# Design review: a minibinder against Ycf54

The target is the uncharacterized protein Ycf54 from Pyropia yezoensis.

Target sequence: MTTYYFALASQNFLLVQEPLEEVFRERVNYYQSNNKAIDFWLIPNPSFLEKPEMISFKNLVPKDAVAIISTNPIFINWLKLRIGYICIGQFEDNLQLSEESLNITVLTDKI

Starting binder sequence: SPTPAEMAAWRRFKEKAPDLHKEALNFPKVDLDEVFKKLDKVDFSKEDLAIIKRIISEDVNELRRLAQ

Here is the predicted structure of the unmutated complex.
Amino acid sequence: MTTYYFALASQNFLLVQEPLEEVFRERVNYYQSNNKAIDFWLIPNPSFLEKPEMISFKNLVPKDAVAIISTNPIFINWLKLRIGYICIGQFEDNLQLSEESLNITVLTDKI
Amino acid sequence: SPTPAEMAAWRRFKEKAPDLHKEALNFPKVDLDEVFKKLDKVDFSKEDLAIIKRIISEDVNELRRLAQ
Repeated sequence: MTTYYFALASQNFLLVQEPLEEVFRERVNYYQSNNKAIDFWLIPNPSFLEKPEMISFKNLVPKDAVAIISTNPIFINWLKLRIGYICIGQFEDNLQLSEESLNITVLTDKI
Repeated sequence: SPTPAEMAAWRRFKEKAPDLHKEALNFPKVDLDEVFKKLDKVDFSKEDLAIIKRIISEDVNELRRLAQ
């Protein structure tokens, strides 16, 4: 059982309007320079919003949602302030998140 | 959940005072008293200023709690 923290918005807001690629590129470069494993992921249309306890979040972003998830709550809380005061939350699960995640390296110039 | 007013105030903060926005995000070392003094000098509406200060104080305190 793992606690996942998330930042949530519409795909248009996060993927088109905000400089998310730049933010992710900076963070990935920092992690790679310090030999840290990537602990955050981008999930379009996240299935965890379909859980009954997530109905308030589903109602806030009912269509074309995207989440940034992490096991690091400090990163998600910082991201809220960095990007545009977006909605954040958490859930506990043992999801196979790697199958639903976009490959974060696609958002950077590398590897 | 953020309200439209909170999102709009935060957007105007980022636009009008980008250096203060970066300073407020310098966790955990941020000096809120200095940030607030500098915020009082920026041309915000009273409503926006109150929202921005509340967001900074609440969310920075949460980040400090999480960092402990």

Every gain, loss and unchanged result described here, like every structure, is computed rather than measured.

## Helices 1 and 4 and the flanking contacts

Variant 1 mutates the binder from P to W at position 2 and L to Y at position 63. It is far less likely to bind than the starting design, by the model. Originally, binder P2 lies against target Y85, I86 and C87, while L63 in binder helix 4 nestles among target I74, N77, W78 and L81. Both replacements are bulky aromatics that may not fit, but the variant has no reliable placement from which to judge either.

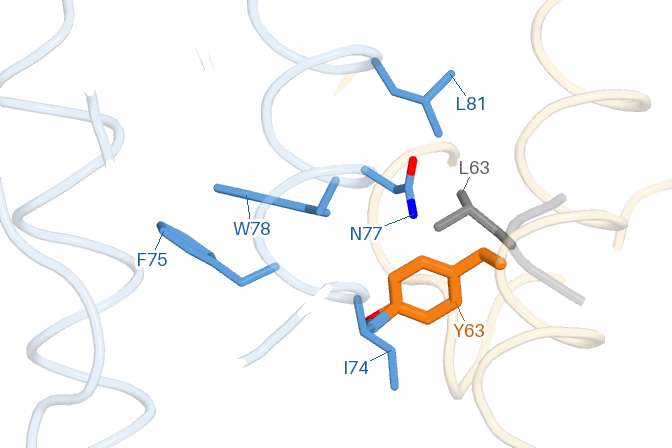
L to Y at position 63 with target I74, F75, N77, W78 and L81, showing the old side chain in gray, the new in orange and the target residues in blue. Here and below, any dashes link polar atoms that lie close in one sampled model; a bond that most other predictions lack is treated as absent in the text.

Variant 2 combines W to L at position 10, D to M at position 59 and L to I at position 63, and the calculation strongly disfavors it. In the starting design, W10 of binder helix 1 rests against target L81, G84 and Y85 and hydrogen-bonds to the L81 backbone. Binder D59 forms a salt bridge with target K80. The new contacts are uncertain, but leucine and methionine cannot supply those polar interactions.

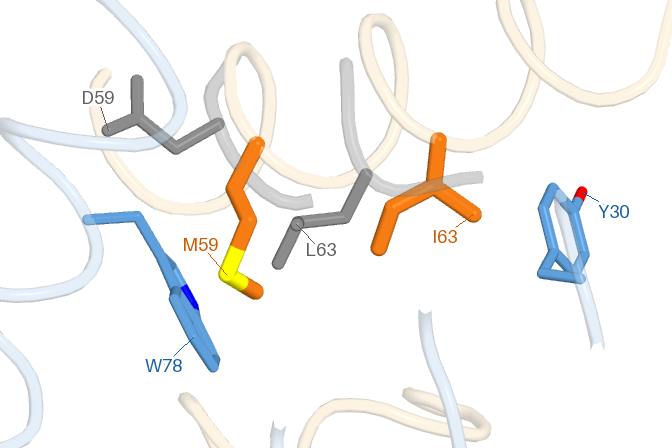
L to I at position 63 and D to M at position 59 with target Y30 and W78, the old binder overlaid on the new pose.

Variant 3 carries W to Y at position 10, K to V at position 14 and L to D at position 25. It is a far poorer predicted binder, with no dependable pose. Valine cannot reproduce binder K14's salt bridge to target E18 or its hydrogen bond to the target I83 backbone. Binder L25, in helix 2, normally lies against target W78, L81 and R82, where burying a carboxylate would probably be costly.

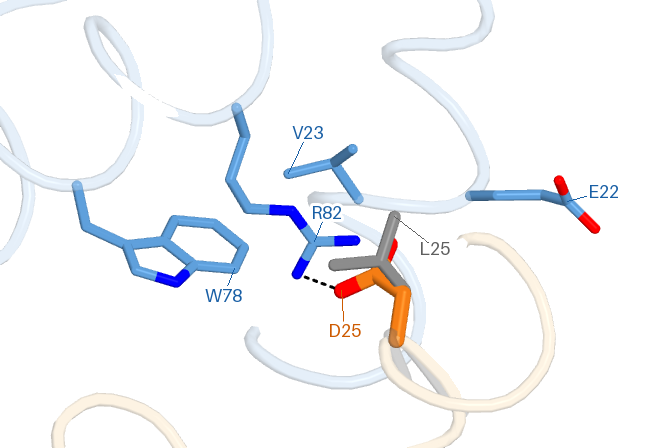
L to D at position 25 with target E22, V23, W78 and R82, the old binder overlaid on the new pose.

Variant 4 introduces E to K at position 15, A to E at position 50 and L to Q at position 66, and is far inferior by the score. Of the original residues, only binder L66 has a steady partner, target N77. The model cannot place the variant with confidence, and the old contacts do not explain so large a loss.

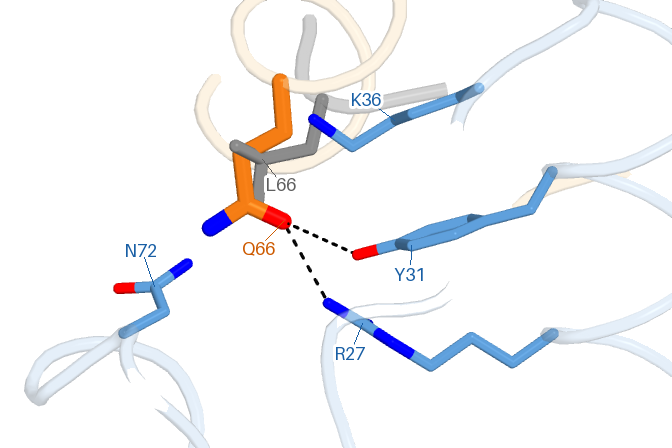
L to Q at position 66 with target R27, Y31, K36 and N72, the old binder overlaid on the new pose.

Variant 5 pairs W to F at position 10 with I to V at position 55, which is predicted to impair binding severely. Binder W10 and I55 both lean on target Y85, and no trustworthy arrangement emerges once they are replaced. Both side chains shrink, and phenylalanine lacks the indole NH that can donate a hydrogen bond. This patch may therefore be sensitive even to conservative changes.

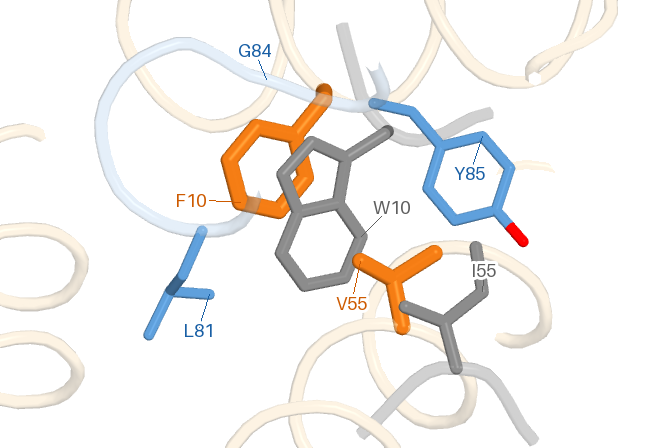
W to F at position 10 and I to V at position 55 with target L81, G84 and Y85.

Variant 6, with L to V at position 63 and A to L at position 67, is disfavored by the calculation. Binder V63 keeps target I74 but no longer reaches N77, W78 or L81. Binder L67 and L66 gain contact with target I74. Elsewhere, binder H21 loses target R82, and binder K14 comes near that residue's like charge. Extra contact around I74 apparently does not make up for these changes.

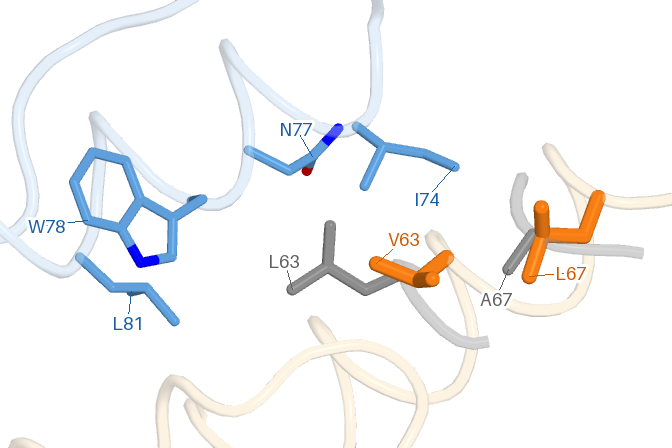
L to V at position 63 and A to L at position 67 with target I74, N77, W78 and L81.

Variant 7 makes E to V at position 62 and L to Q at position 66, and is about level with the starting design by the score. Binder E62 only grazes target N77, and V62 has no steady partner, while binder position 66 trades target N77 for I74. Other contacts rearrange, including a new salt bridge from binder K22 to target E22. Glutamine is tolerated here, which suggests that it does not account for variant 4 alone. Neither mutation is kept.

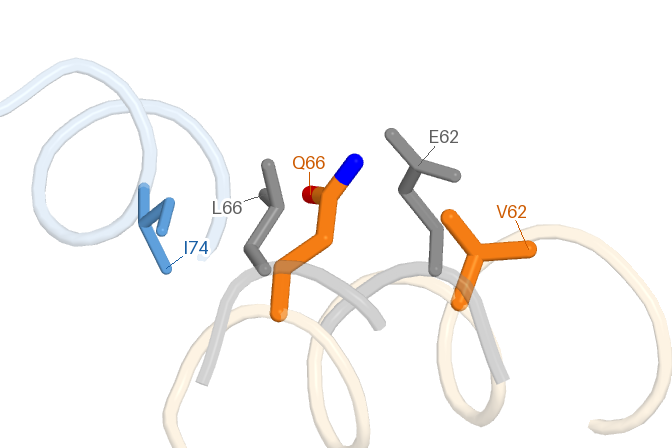
L to Q at position 66 and E to V at position 62 with target I74, the old binder overlaid on the new pose.

Variant 8 brings K to W at position 14, D to I at position 59 and L to W at position 63. By the model, it is much less likely to bind. The binder gives up the charges that pair with target E18 and K80, and tryptophan may crowd the site that binder L63 fills. Its placement is too uncertain to separate these effects.

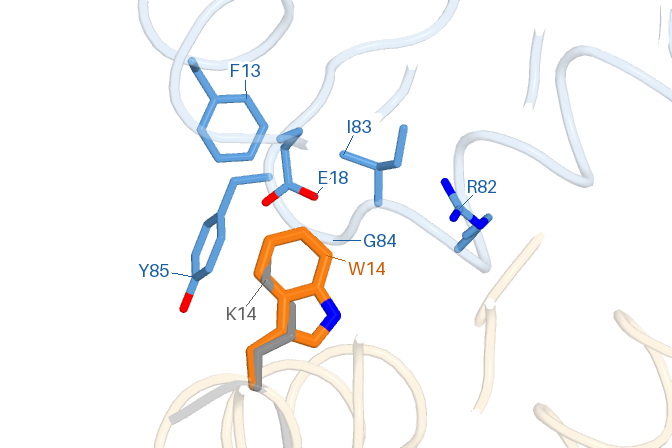
K to W at position 14 with target F13, E18, R82, I83, G84 and Y85, the old binder overlaid on the new pose.

Variant 9 joins W to E at position 10 with L to V at position 63 and is a much poorer predicted binder, again without a reliable pose. Variant 6 retains a pose with valine, so the further damage plausibly comes from putting a charge where binder W10 covers target L81 and Y85. The two variants also differ at position 67, however.

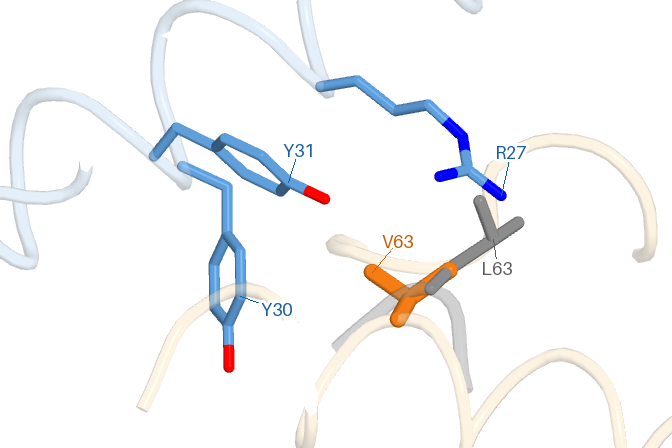
L to V at position 63 with target R27, Y30 and Y31, the old binder overlaid on the new pose.

## Polar contacts around target E18, N77 and K80

Variant 10 makes K to R at position 14 and E to K at position 62. The calculation favors it, and it replaces the starting design as the running best. Binder R14 keeps the salt bridge to target E18 and hydrogen-bonds to the backbone of target R82 instead of I83, despite the nearby positive charge of R82. Binder K62 lies along target N77 and hydrogen-bonds to it. Binder R11 also pairs with target E18, while binder H21 loses its contact with target R82. The added polar links may explain the gain, though neither mutation can be credited alone.

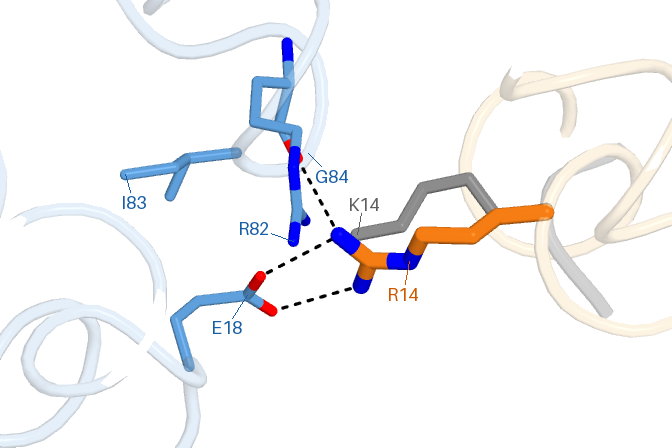
K to R at position 14 with target E18, R82, I83 and G84.

Variant 11 applies T to S at position 3, R to K at position 14 and K to V at position 62, and is far inferior to the new running best by the score. No credible pose remains. Valine cannot make binder K62's hydrogen bond to target N77, but the size of the loss is unexplained: binder T3 has no steady partner, and K14 and V62 coexist in variant 7.

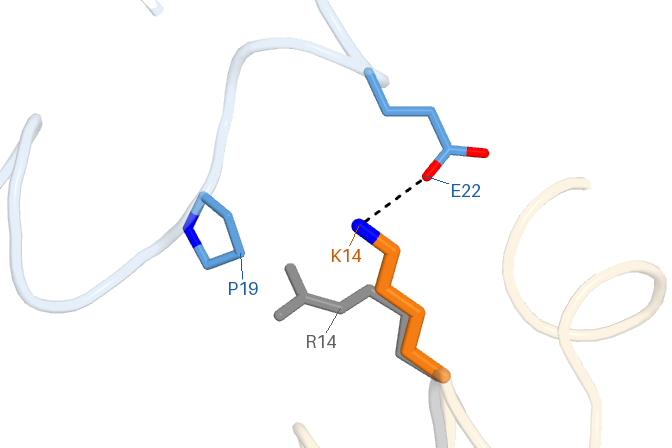
R to K at position 14 with target P19 and E22, the old binder overlaid on the new pose.

Variant 12 has P to I at position 2, R to K at position 11 and D to Y at position 59. Together they are predicted to impair binding greatly. In the running best, binder D59 pairs with target K80, touches L81 and hydrogen-bonds to Y85, a setting that may not accept a large neutral ring. The other mutations could disturb contacts with target E18 and the Y85 loop, but the new geometry is unresolved.

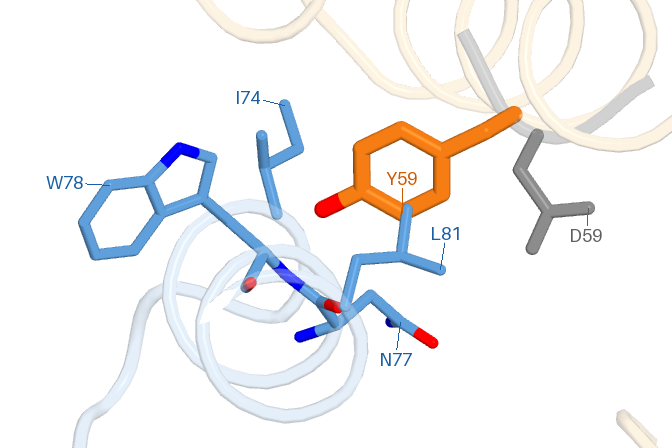
D to Y at position 59 with target I74, N77, W78 and L81, the old binder overlaid on the new pose.

## The binder's N-terminus, helix 1 and helix 2

Variant 13 combines P to W at position 2 with L to P at position 66 and is heavily disfavored by the calculation. The binder shifts, with W2 meeting target K80 and L81 instead of Y85, I86 and C87. Binder E6 and W10 both lose target Y85. Binder P66 only brushes target I74, whereas leucine covers I74 and N77, and proline may also distort the end of helix 4.

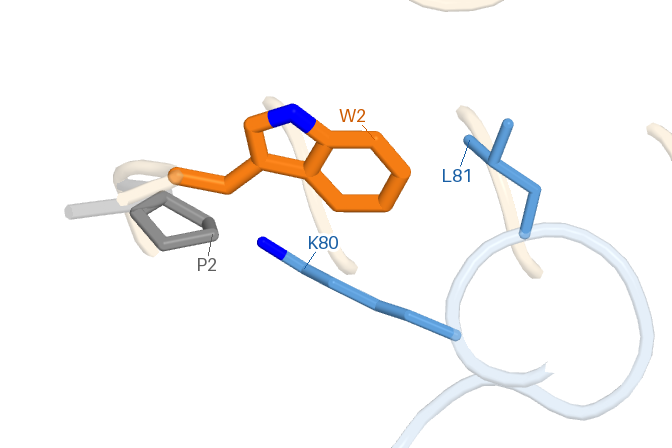
P to W at position 2 with target K80 and L81, the old binder overlaid on the new pose.

Variant 14, with R to I at position 14 and A to I at position 24, is a better predicted binder and becomes the running best. Binder I14 gives up the salt bridge to target E18 and only skims target L81 and G84. Position 24 has no steady target contact before or after, but its neighbors gain some. Binder H21 meets target R82 again, while binder L25 makes a backbone hydrogen bond to target W78 and binder F27 settles against the same tryptophan. I24 might help seat helix 2, or removing a positive charge near target R82 might help.

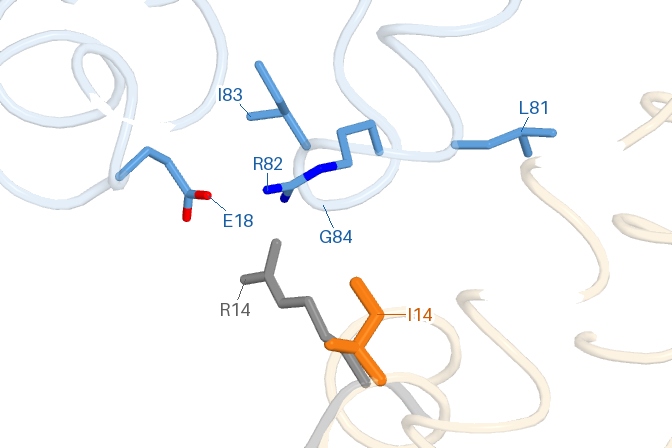
R to I at position 14 with target E18, L81, R82, I83 and G84.

Variant 15 introduces L to Y at position 25, F to I at position 27 and A to H at position 67. It is less likely to bind, by the model. Binder Y25 keeps target W78 and R82 but loses L81, and binder I27 lacks phenylalanine's contacts with target I74 and W78. Binder H67 does reach target I74, but that seems too little to replace the lost hydrophobic fit.

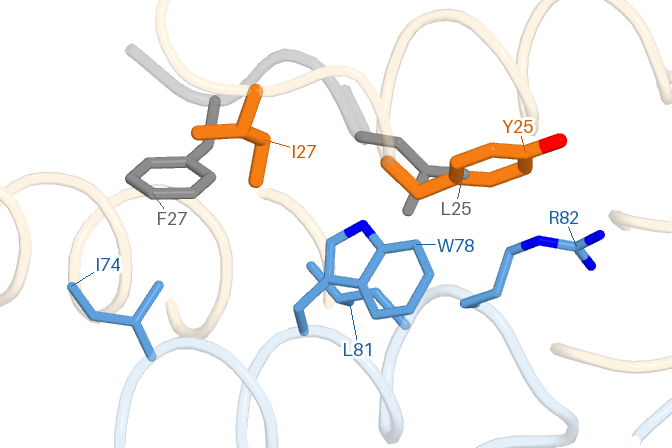
L to Y at position 25 and F to I at position 27 with target I74, W78, L81 and R82.

Variant 16 carries S to L at position 1, P to I at position 2 and E to W at position 6, and is inferior by the score. Binder L1 finds no steady partner, and W6 meets target Y85 just as glutamate does. Binder I2 keeps target Y85 but loses I86 and C87. Although binder R11 gains contacts with target F13 and G84, the result suggests that proline's compact ring suits this loop better.

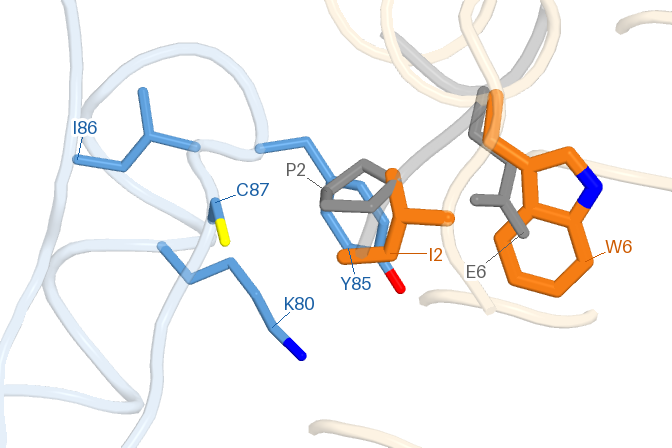
P to I at position 2 and E to W at position 6 with target K80, Y85, I86 and C87.

Variant 17 makes I to R at position 14, K to R at position 22 and N to D at position 26. It is predicted to improve binding slightly, and the mutations are kept. Binder R14 restores the salt bridge to target E18, while binder positions 22 and 26 have no steady target contact in either form. The bridge is a plausible contributor, though it is not tested alone. The result also suggests that the gain in variant 14 does not depend on removing arginine.

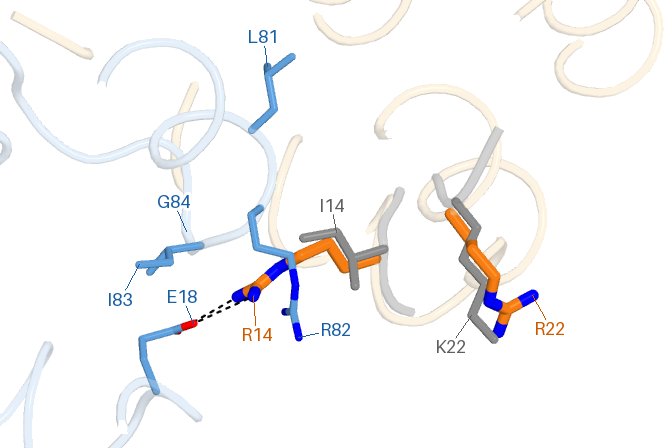
I to R at position 14 and K to R at position 22 with target E18, L81, R82, I83 and G84.

## The whole interface

Variant 17 is the overall best and a far better predicted binder than the starting design. It carries K to R at position 14, K to R at position 22, A to I at position 24, N to D at position 26 and E to K at position 62, and its interface is modelled with confidence.

Final binder sequence: SPTPAEMAAWRRFREKAPDLHREILDFPKVDLDEVFKKLDKVDFSKEDLAIIKRIISEDVNKLRRLAQ

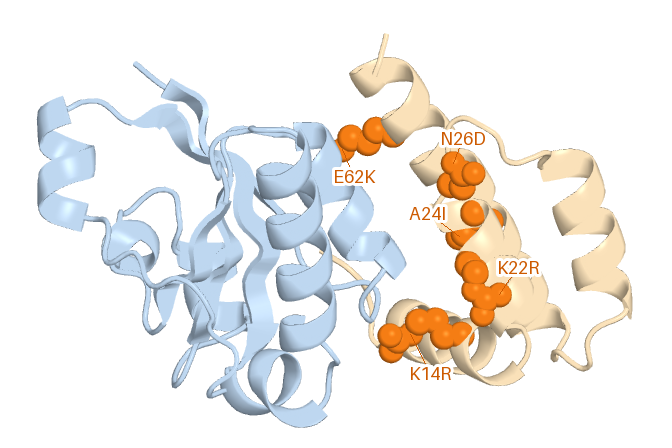
The final complex, with the target in pale blue, the binder in pale orange and the side chains that differ from the start as orange spheres.

The predictions favor a binder that closely covers target I74, W78, L81 and the Y85 loop. On the binder, that means a compact proline at position 2, a tryptophan at 10 for its broad ring and hydrogen bond, leucines at 25 and 63, an aromatic at 27 and isoleucine at 55.

Around that core, they favor binder H21 bonding to the target L81 backbone, a small acidic residue at 59 bonding to target Y85, and a long hydrogen-bond donor at 62 reaching target N77. Arginine at binder position 14 suits target E18, although that salt bridge appears dispensable. Binder I24 is worth retaining despite having no steady target contact.

The calculation disfavors every variant that replaces binder P2, W10, L25, D59 or L63, though always in combination with other mutations. On that evidence, the changes to avoid are bulky aromatics at positions 2 and 63, smaller side chains at 10 and 63, aspartate or tyrosine at 25, and hydrophobic replacements at 59.